The binder covers a patch of O-acetyl-ADP-ribose deacetylase where a glycine-rich loop runs between a second loop and a helical stretch that mixes charged and nonpolar side chains. Every structure and binding effect described here was computed, and none was measured.

Target sequence: MKTRIKVLCADITTLEVDAVVNAANTRLLGGGGVDGAIHRAAGPELLEECRRLGGCPTGEAKITGGYHLPANHVIHTVGPVWKGGRSGEADLLECCYRRSLEVAAERGLTSVAFPSISTGAYRFPVEKAAGIAVRTIGDFLSDHPRMEVILCCFSESDRDVYRNALERWEKQEASASERE

Starting minibinder, 65 residues: SIQLLKELYQQIQNYFLEQGVLYQEFKNAGGEESAKVEAQMEGVWDKIEALLLAYMAEKAEVEAQ

Folding the sequences together gives this model.
Amino acid sequence: MKTRIKVLCADITTLEVDAVVNAANTRLLGGGGVDGAIHRAAGPELLEECRRLGGCPTGEAKITGGYHLPANHVIHTVGPVWKGGRSGEADLLECCYRRSLEVAAERGLTSVAFPSISTGAYRFPVEKAAGIAVRTIGDFLSDHPRMEVILCCFSESDRDVYRNALERWEKQEASASERE
Amino acid sequence: SIQLLKELYQQIQNYFLEQGVLYQEFKNAGGEESAKVEAQMEGVWDKIEALLLAYMAEKAEVEAQ
């Protein structure tokens, strides 16, 4: 699969895309990290819409307007807290990526930017998270040829992890295509 | 009033900045200390919600004038 996935180190609140994904909590009432940055940039009307949504389960995603963001929408998803890997954390993180993309596709959105979900305070190991993100997004994009995805990292260190994961995924896909 | 609306907006923004500080503490904390920081974040979330309700009510009053 040729890359409709870009990996950047940038401030996600400045991206001009159809939707940015917010790494939210189950309350949807704001927090720290990327969640706080998105709410600060979007303004308080975003928080009011989030309040009316009434929360979001871990592994799910819900969409709002973008308000004062350059992005047209925010897709709020709730990643798992890492508890060692035996509590379904990998499957829940996969659901976050898939559900966010499904919500975007349902609205006809074609450009989506993701932060590094669950790798901050939720302590999901970044190398494992990057592998899940790239595989899940890559599989989704194979059935959605008009969609493009940005993996938007806060640090250059995280960007390098995601970039390496993307390169490994692309090599694996090339080898699988040769055998089929 | 417009002045009150501006003050409520700034208070909400200030609490979001406080959440950012607490998030860094939470990210760096382990075990029992992270539970204490999480409780502080819950309190800030409650304050933000109360301020948001006041902000939306005042915004409606200003728009009606």
């Amino acid at each position: 699969m040729k890359t409709r996935i870009k990996v950047l180190c940038a401030d996600i609140t400045t991206l001009e895309v159809d939707a940015v994904v917010n790494a939210a909590n189950t309350r949807l009432l704001g927090g720290g990290g990327v969640d706080g940055a998105i709410h600060r940039a979007a303004g308080p009307e975003l928080l009011e819409e989030c309040r009316r949504l009434g929360g979001c389960p871990t592994g799910e995603a819900k969409i709002t307007g973008g308000y004062h963001l350059p992005a047209n929408h925010v897709i709020h998803t709730v990643g798992p807290v890492w508890k060692g890997g035996r509590s379904g954390e990998a499957d829940l993180l996969e659901c976050c990526y898939r559900r966010s993309l499904e919500v975007a596709a349902e609205r006809g959105l074609t450009s989506v930017a993701f932060p590094s979900i669950s790798t901050g305070a939720y302590r999901f190991p970044v190398e494992k998270a990057a592998g899940i993100a790239v595989r899940t997004i890559g599989d989704f994009l194979s059935d959605h040829p008009r969609m493009e995805v940005i993996l938007c990292c806060f640090s250059e260190s995280d960007r390098d992890v995601y970039r390496n994961a993307l390169e490994r995924w692309e090599k694996q896909e090339a080898s699988a295509s040769e055998r089929e | 009033s417009i002045q009150l609306l501006k003050e409520l907006y700034q208070q909400i923004q200030n609490y979001f900045l406080e959440q950012g500080v607490l998030y860094q503490e939470f990210k760096n904390a382990g075990g029992e200390e992270s539970a204490k920081v999480e409780a502080q974040m819950e309190g800030v979330w409650d304050k933000i919600e109360a301020l948001l309700l006041a902000y939306m009510a005042e915004k409606a009053e200003v728009e009606a004038q």

The starting design met this surface with two helices. The first reached from target P44 and R40 across to target A121, while the second faced target R27, G30, E45 and E48. Each design below was made from, and compared with, the best one so far, which I call the reference.

## Design 1: W45N and E49Y

In the binder's second helix, W45 lay against target G30 and G31, hydrogen bonding to the G30 backbone, and E49 only grazed target R51. With both mutated, the design ranked far higher and became the reference.

N45 kept little contact with the glycines, but Y49 settled against target R51, and binder Q19 against target G31. Removing a bulky ring from the loop may have helped, as may giving the arginine an aromatic partner, but the effects could not be separated.

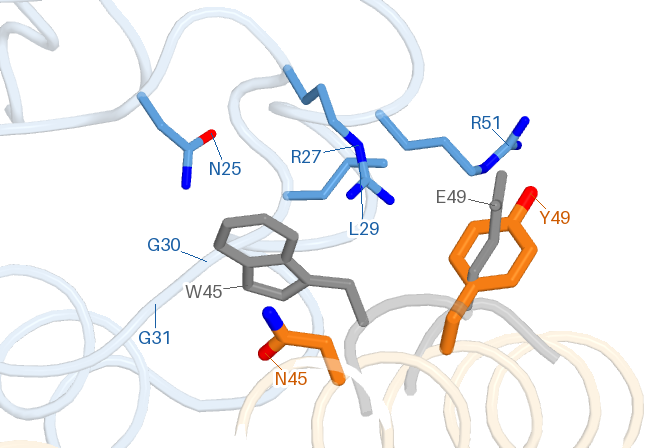
W45N and E49Y near target G30, G31 and R51, with old side chains in gray, new ones in orange and target residues in blue. Throughout, dashed lines are the polar contacts of just the one model drawn; the discussion ignores those that don't recur across predictions.

## Design 2: M41E and L52Y

Binder M41 brushed target G32, whereas L52 nestled among target P44, L47 and E48. By the model, this pair made the design much less likely to bind.

No reliable binding position emerged. A new charge near the loop or a crowded tyrosine could have been responsible.

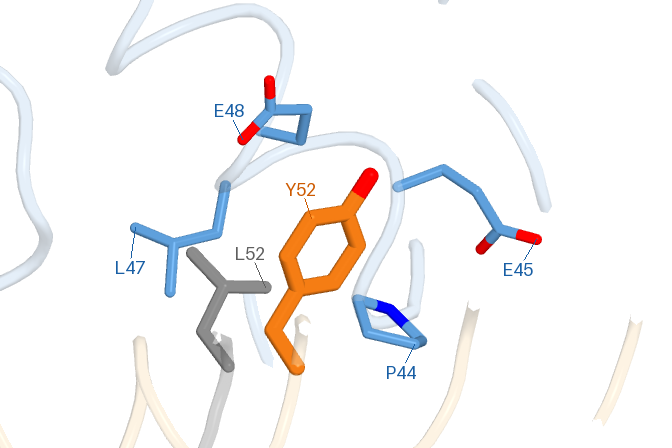
L52Y beside target P44, E45, L47 and E48.

## Design 3: F26Y and Y55K

Binder F26 rested on target A121, and Y55 covered target P44 and E45, hydrogen bonding to the latter. The design ranked far below the reference.

Its placement was uncertain. Losing the ring over the proline was a plausible cost, though the added hydroxyl at position 26 may also have mattered.

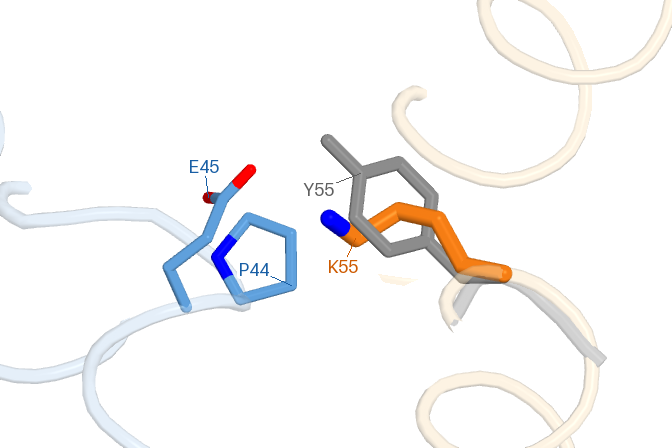
Y55K laid onto the reference pose, with target P44 and E45.

## Design 4: F26M and Y49A

These mutations replaced the binder rings that lay on target A121 and R51, respectively. Together they were predicted to weaken binding greatly.

The model could not settle on a complex. Flexible methionine and tiny alanine may have been poor substitutes for broad, flat side chains.

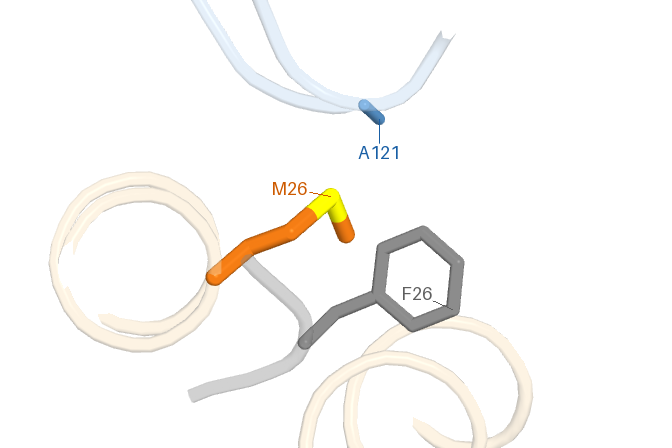
F26M next to target A121.

## Design 5: K59R

Late in the second helix, binder K59 formed a salt bridge with target E45. Arginine there ranked far lower.

R59 made the same salt bridge, so the contacts did not explain the drop. Conserving a charge was no guarantee of conserving the prediction.

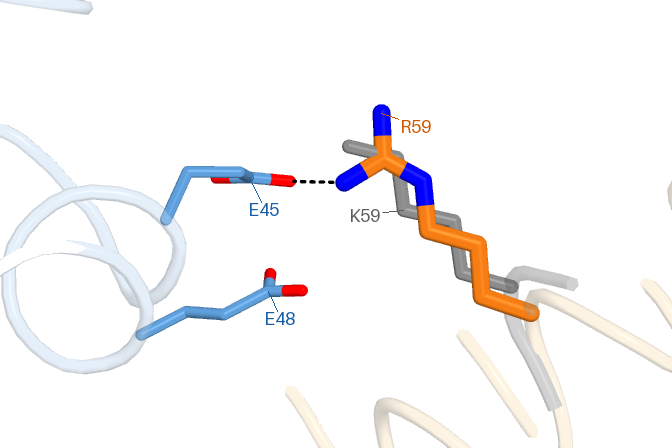
K59R with target E45 and E48.

## Design 6: K27F

Binder K27, in the first helix, was in marginal contact with target A121 and R123. Phenylalanine left the design far less likely to bind, by the model.

There was no dependable structure to inspect. Perhaps a rigid, nonpolar ring suited this loop edge less well than a flexible, charged chain.

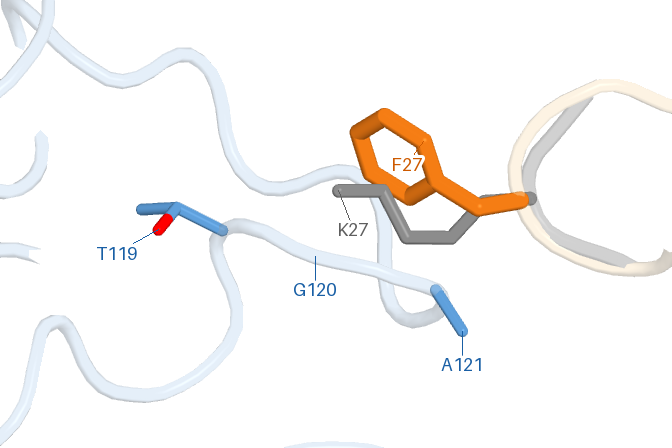
K27F laid onto the reference pose, near target T119, G120 and A121.

## Design 7: I12V and Q19S

Binder I12 touched target P44, and Q19 touched target G31. Shortening both sent the design well down the ranking.

The binder had no well-defined position. Either smaller side chain may have fallen short of its partner.

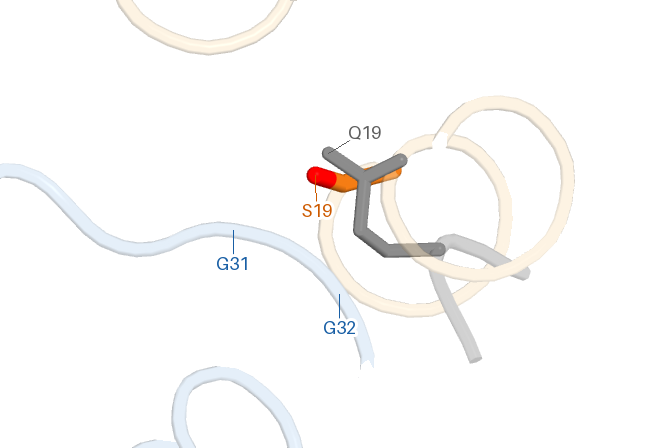
Q19S beside target G31 and G32.

## Design 8: Q13W and Y49M

Binder Q13 lay along target R40 and hydrogen bonded to its backbone, while Y49 leaned on target R51. The prediction was for much weaker binding.

With the complex unresolved, I could only suspect the bulk replacing a polar amide at 13, the lost ring at 49, or both.

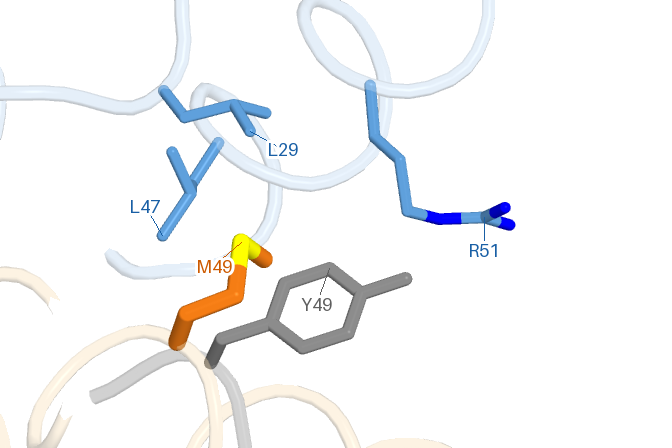
Y49M among target L29, L47 and R51.

## Design 9: F16R and Y23W

Binder F16 sat against target H39 and R40. Y23 spanned target G32, G33 and A121, with a hydrogen bond to the A121 backbone. This variant ranked far lower.

It yielded no trustworthy pose. Arginine may have been repelled by target R40, and tryptophan may have been too large for the space between the loops.

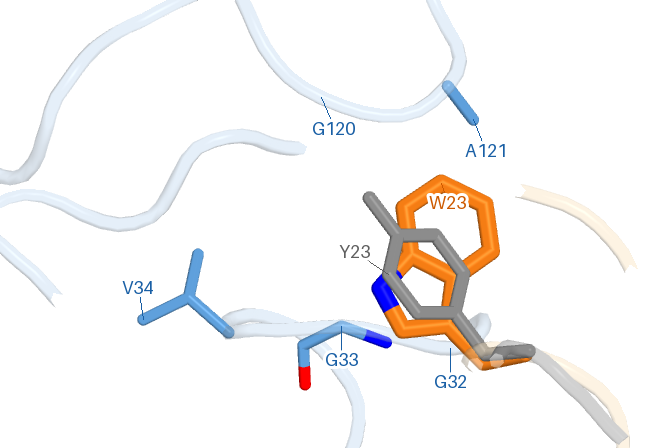
Y23W laid onto the reference pose, with target G32, G33 and A121.

## Design 10: Q19R

Binder Q19 rested against target G31. Arginine ranked plainly higher, and joined W45N and E49Y in the reference.

R19 lay over target G30 and G31 and hydrogen bonded to the backbone of target L29 and G31. Binder F16 also reached target L47, and Y49 moved from target R51 to L29. Glycines leave their backbone exposed, so fuller coverage of that loop probably helped.

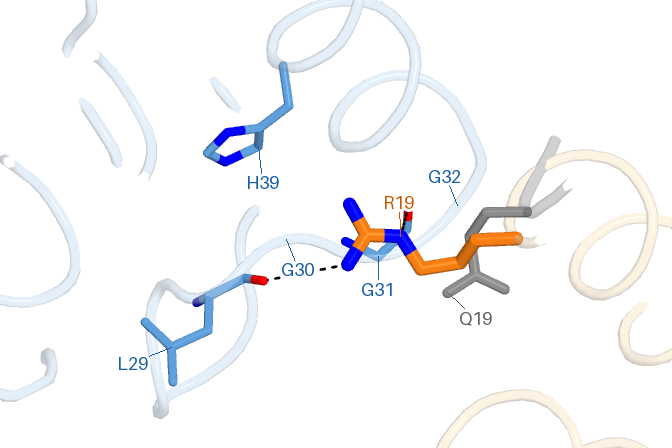
Q19R at target L29, G30, G31 and G32.

## Design 11: Y9W

Early in the first helix, binder Y9 contacted target P44. Tryptophan was predicted to weaken binding sharply.

W9 covered target G43 and P44, binder D46 gained a salt bridge to target R27, and Y49 returned to target R51. However, I12 lost target P44, F16 lost target L47, and Q13 lost its hydrogen bond to target R40. The larger ring seemed to disturb the seating of its own helix.

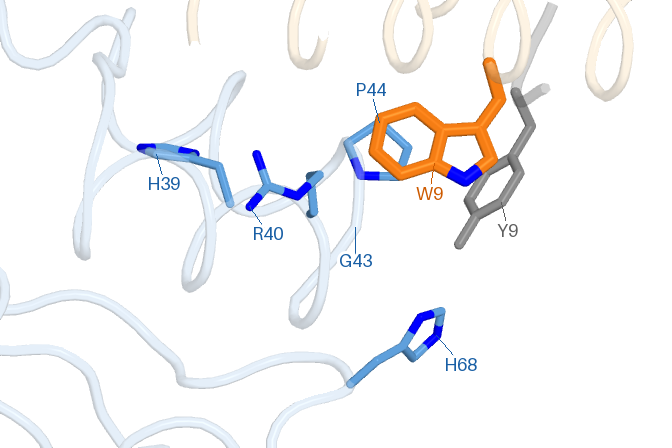
Y9W near target R40, G43 and P44.

## Design 12: N45E

Binder N45 only skimmed target R27. With glutamate there, the model found binding far less likely.

No convincing complex formed, despite the nearby positive charge. Since tryptophan had also given way to asparagine in a higher-ranked design, this spot may favor a small, neutral residue.

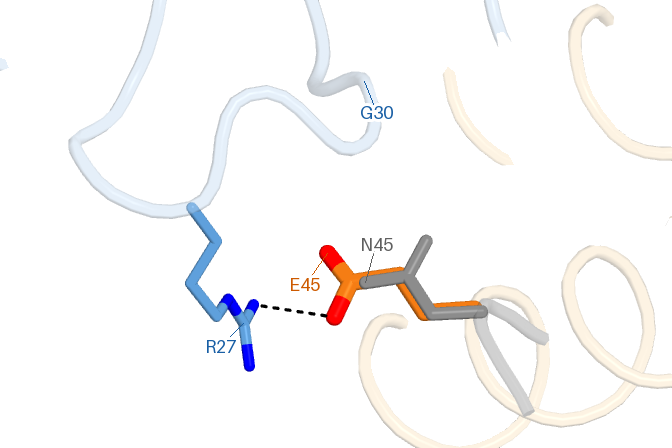
N45E with target R27 and G30.

## Design 13: L52Y

Binder L52, tucked against target P44, L47 and E48, was now mutated alone. The design fell far below the reference.

Its position was again uncertain, so L52Y could do this without M41E. The site probably accommodated leucine better than a longer ring with a polar tip.

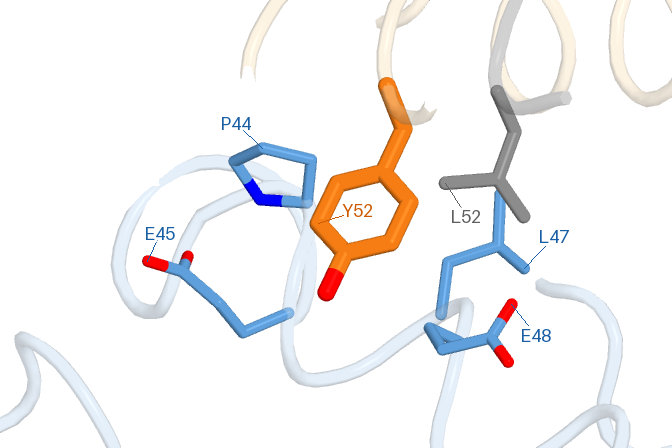
L52Y facing target P44, E45, L47 and E48.

## Design 14: L17D and Y23E

Binder L17 leaned on target R40, while Y23 bridged target G32, G33 and A121 and hydrogen bonded to the alanine's backbone. The pair was predicted to strengthen binding greatly, and both mutations entered the reference.

D17 formed a salt bridge with target R40, and E23 hydrogen bonded to the target G32 backbone while still touching A121. The binder also shifted: Y9 gained a hydrogen bond to the target H39 backbone, I12 moved from target P44 to L47, and F16 left that leucine. Acids suit both arginines and backbone amides, so either mutation or both could have driven the gain.

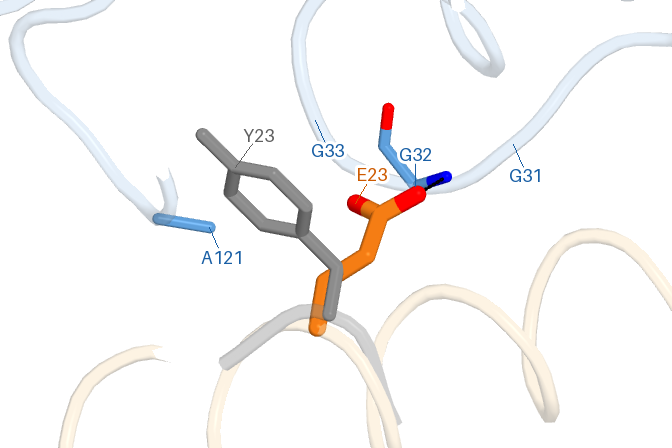
Y23E near target G32, G33 and A121, with the old binder laid onto the new pose.

## Design 15: M41Y

Binder M41 had no consistent contact with the target. Tyrosine in its place ranked far lower.

The model gave no firm placement, and the methionine's contacts offered no explanation.

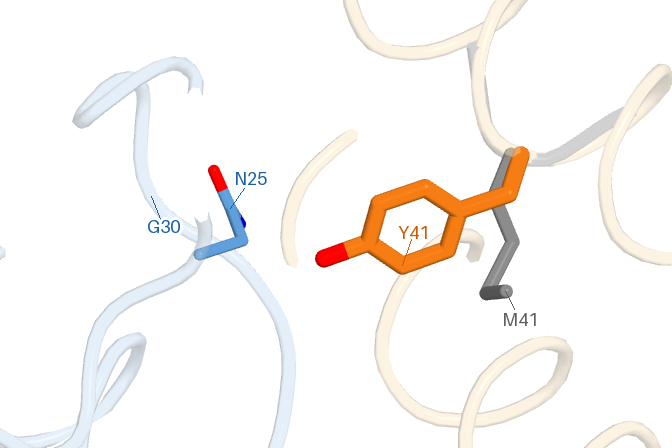
M41Y laid onto the reference pose, near target N25 and G30.

## Design 16: K27Q and Y55I

Binder K27 now lay against target G120 and A121, with a backbone hydrogen bond to target R123, and Y55 covered target P44. Mutating both made binding much less likely, by the model.

The arrangement of the complex was unclear. Losing lysine's reach or charge, or the ring over the proline, might have been the cause.

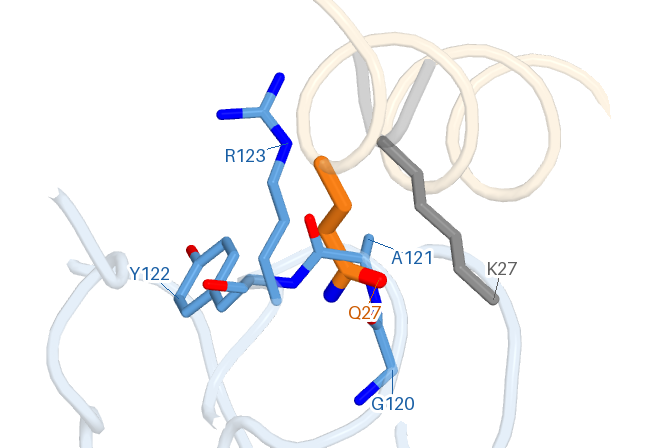
K27Q laid onto the reference pose, with target G120, A121, Y122 and R123.

## Design 17: R19L and G20S

In the shifted pose, binder R19 touched target G31 without its earlier hydrogen bonds, and G20 scarcely reached target G32. The design ranked about level with the reference, which was kept.

L19 still covered target G31, and S20 grazed target G32 and G33. Binder Y9 picked up target G43, and F16 target G36 and L47, with no net benefit. Position 19 may by then have needed surface coverage more than charge.

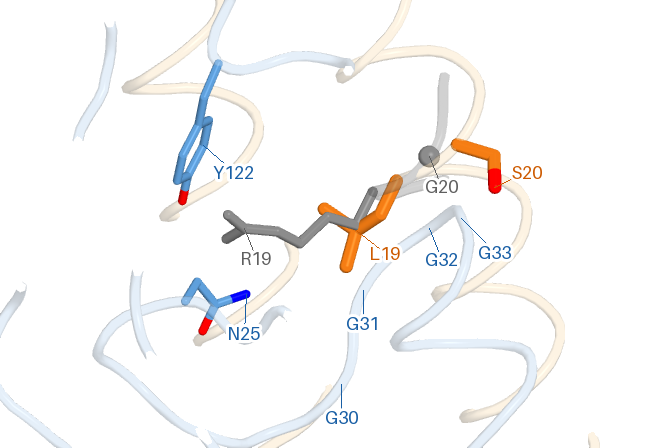
R19L and G20S along target G30, G31, G32 and G33.

## What the predictions favored

Design 14 was the best overall. It carried L17D, Q19R, Y23E, W45N and E49Y, ranked far above the start, and had a confidently predicted interface.

Final sequence: SIQLLKELYQQIQNYFDERGVLEQEFKNAGGEESAKVEAQMEGVNDKIYALLLAYMAEKAEVEAQ

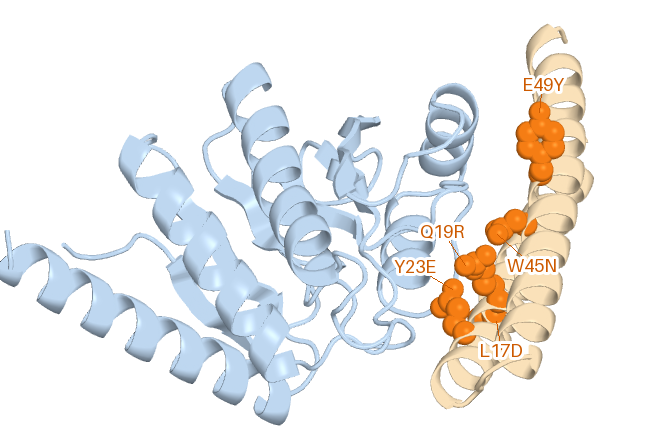
The final complex, with the target in pale blue, the binder in pale orange and side chains that differ from the start as orange spheres.

On the target's helical stretch, the predictions favored closely fitted nonpolar and aromatic side chains: binder I12 and L52 on target L47, Y9 and Y55 on target P44, F16 on target H39, and Y49 between target R51 and L29. Complementary charges surrounded them, with binder D17 at target R40, E42 and D46 at target R27, and K59 at target E48.

At the loops, the favored binder had a hydrogen bond acceptor at 23 for the target G32 backbone, enough side chain at 19 to cover target G31, and a small, neutral residue at 45. Binder F26 and K27 met target V81 and the loop around A121. Many of these preferences rested on paired mutations or on contacts alone.

The clearest things to avoid came from single mutations: larger rings at binder 9, new rings at 27, 41 or 52, glutamate at 45 and arginine at 59.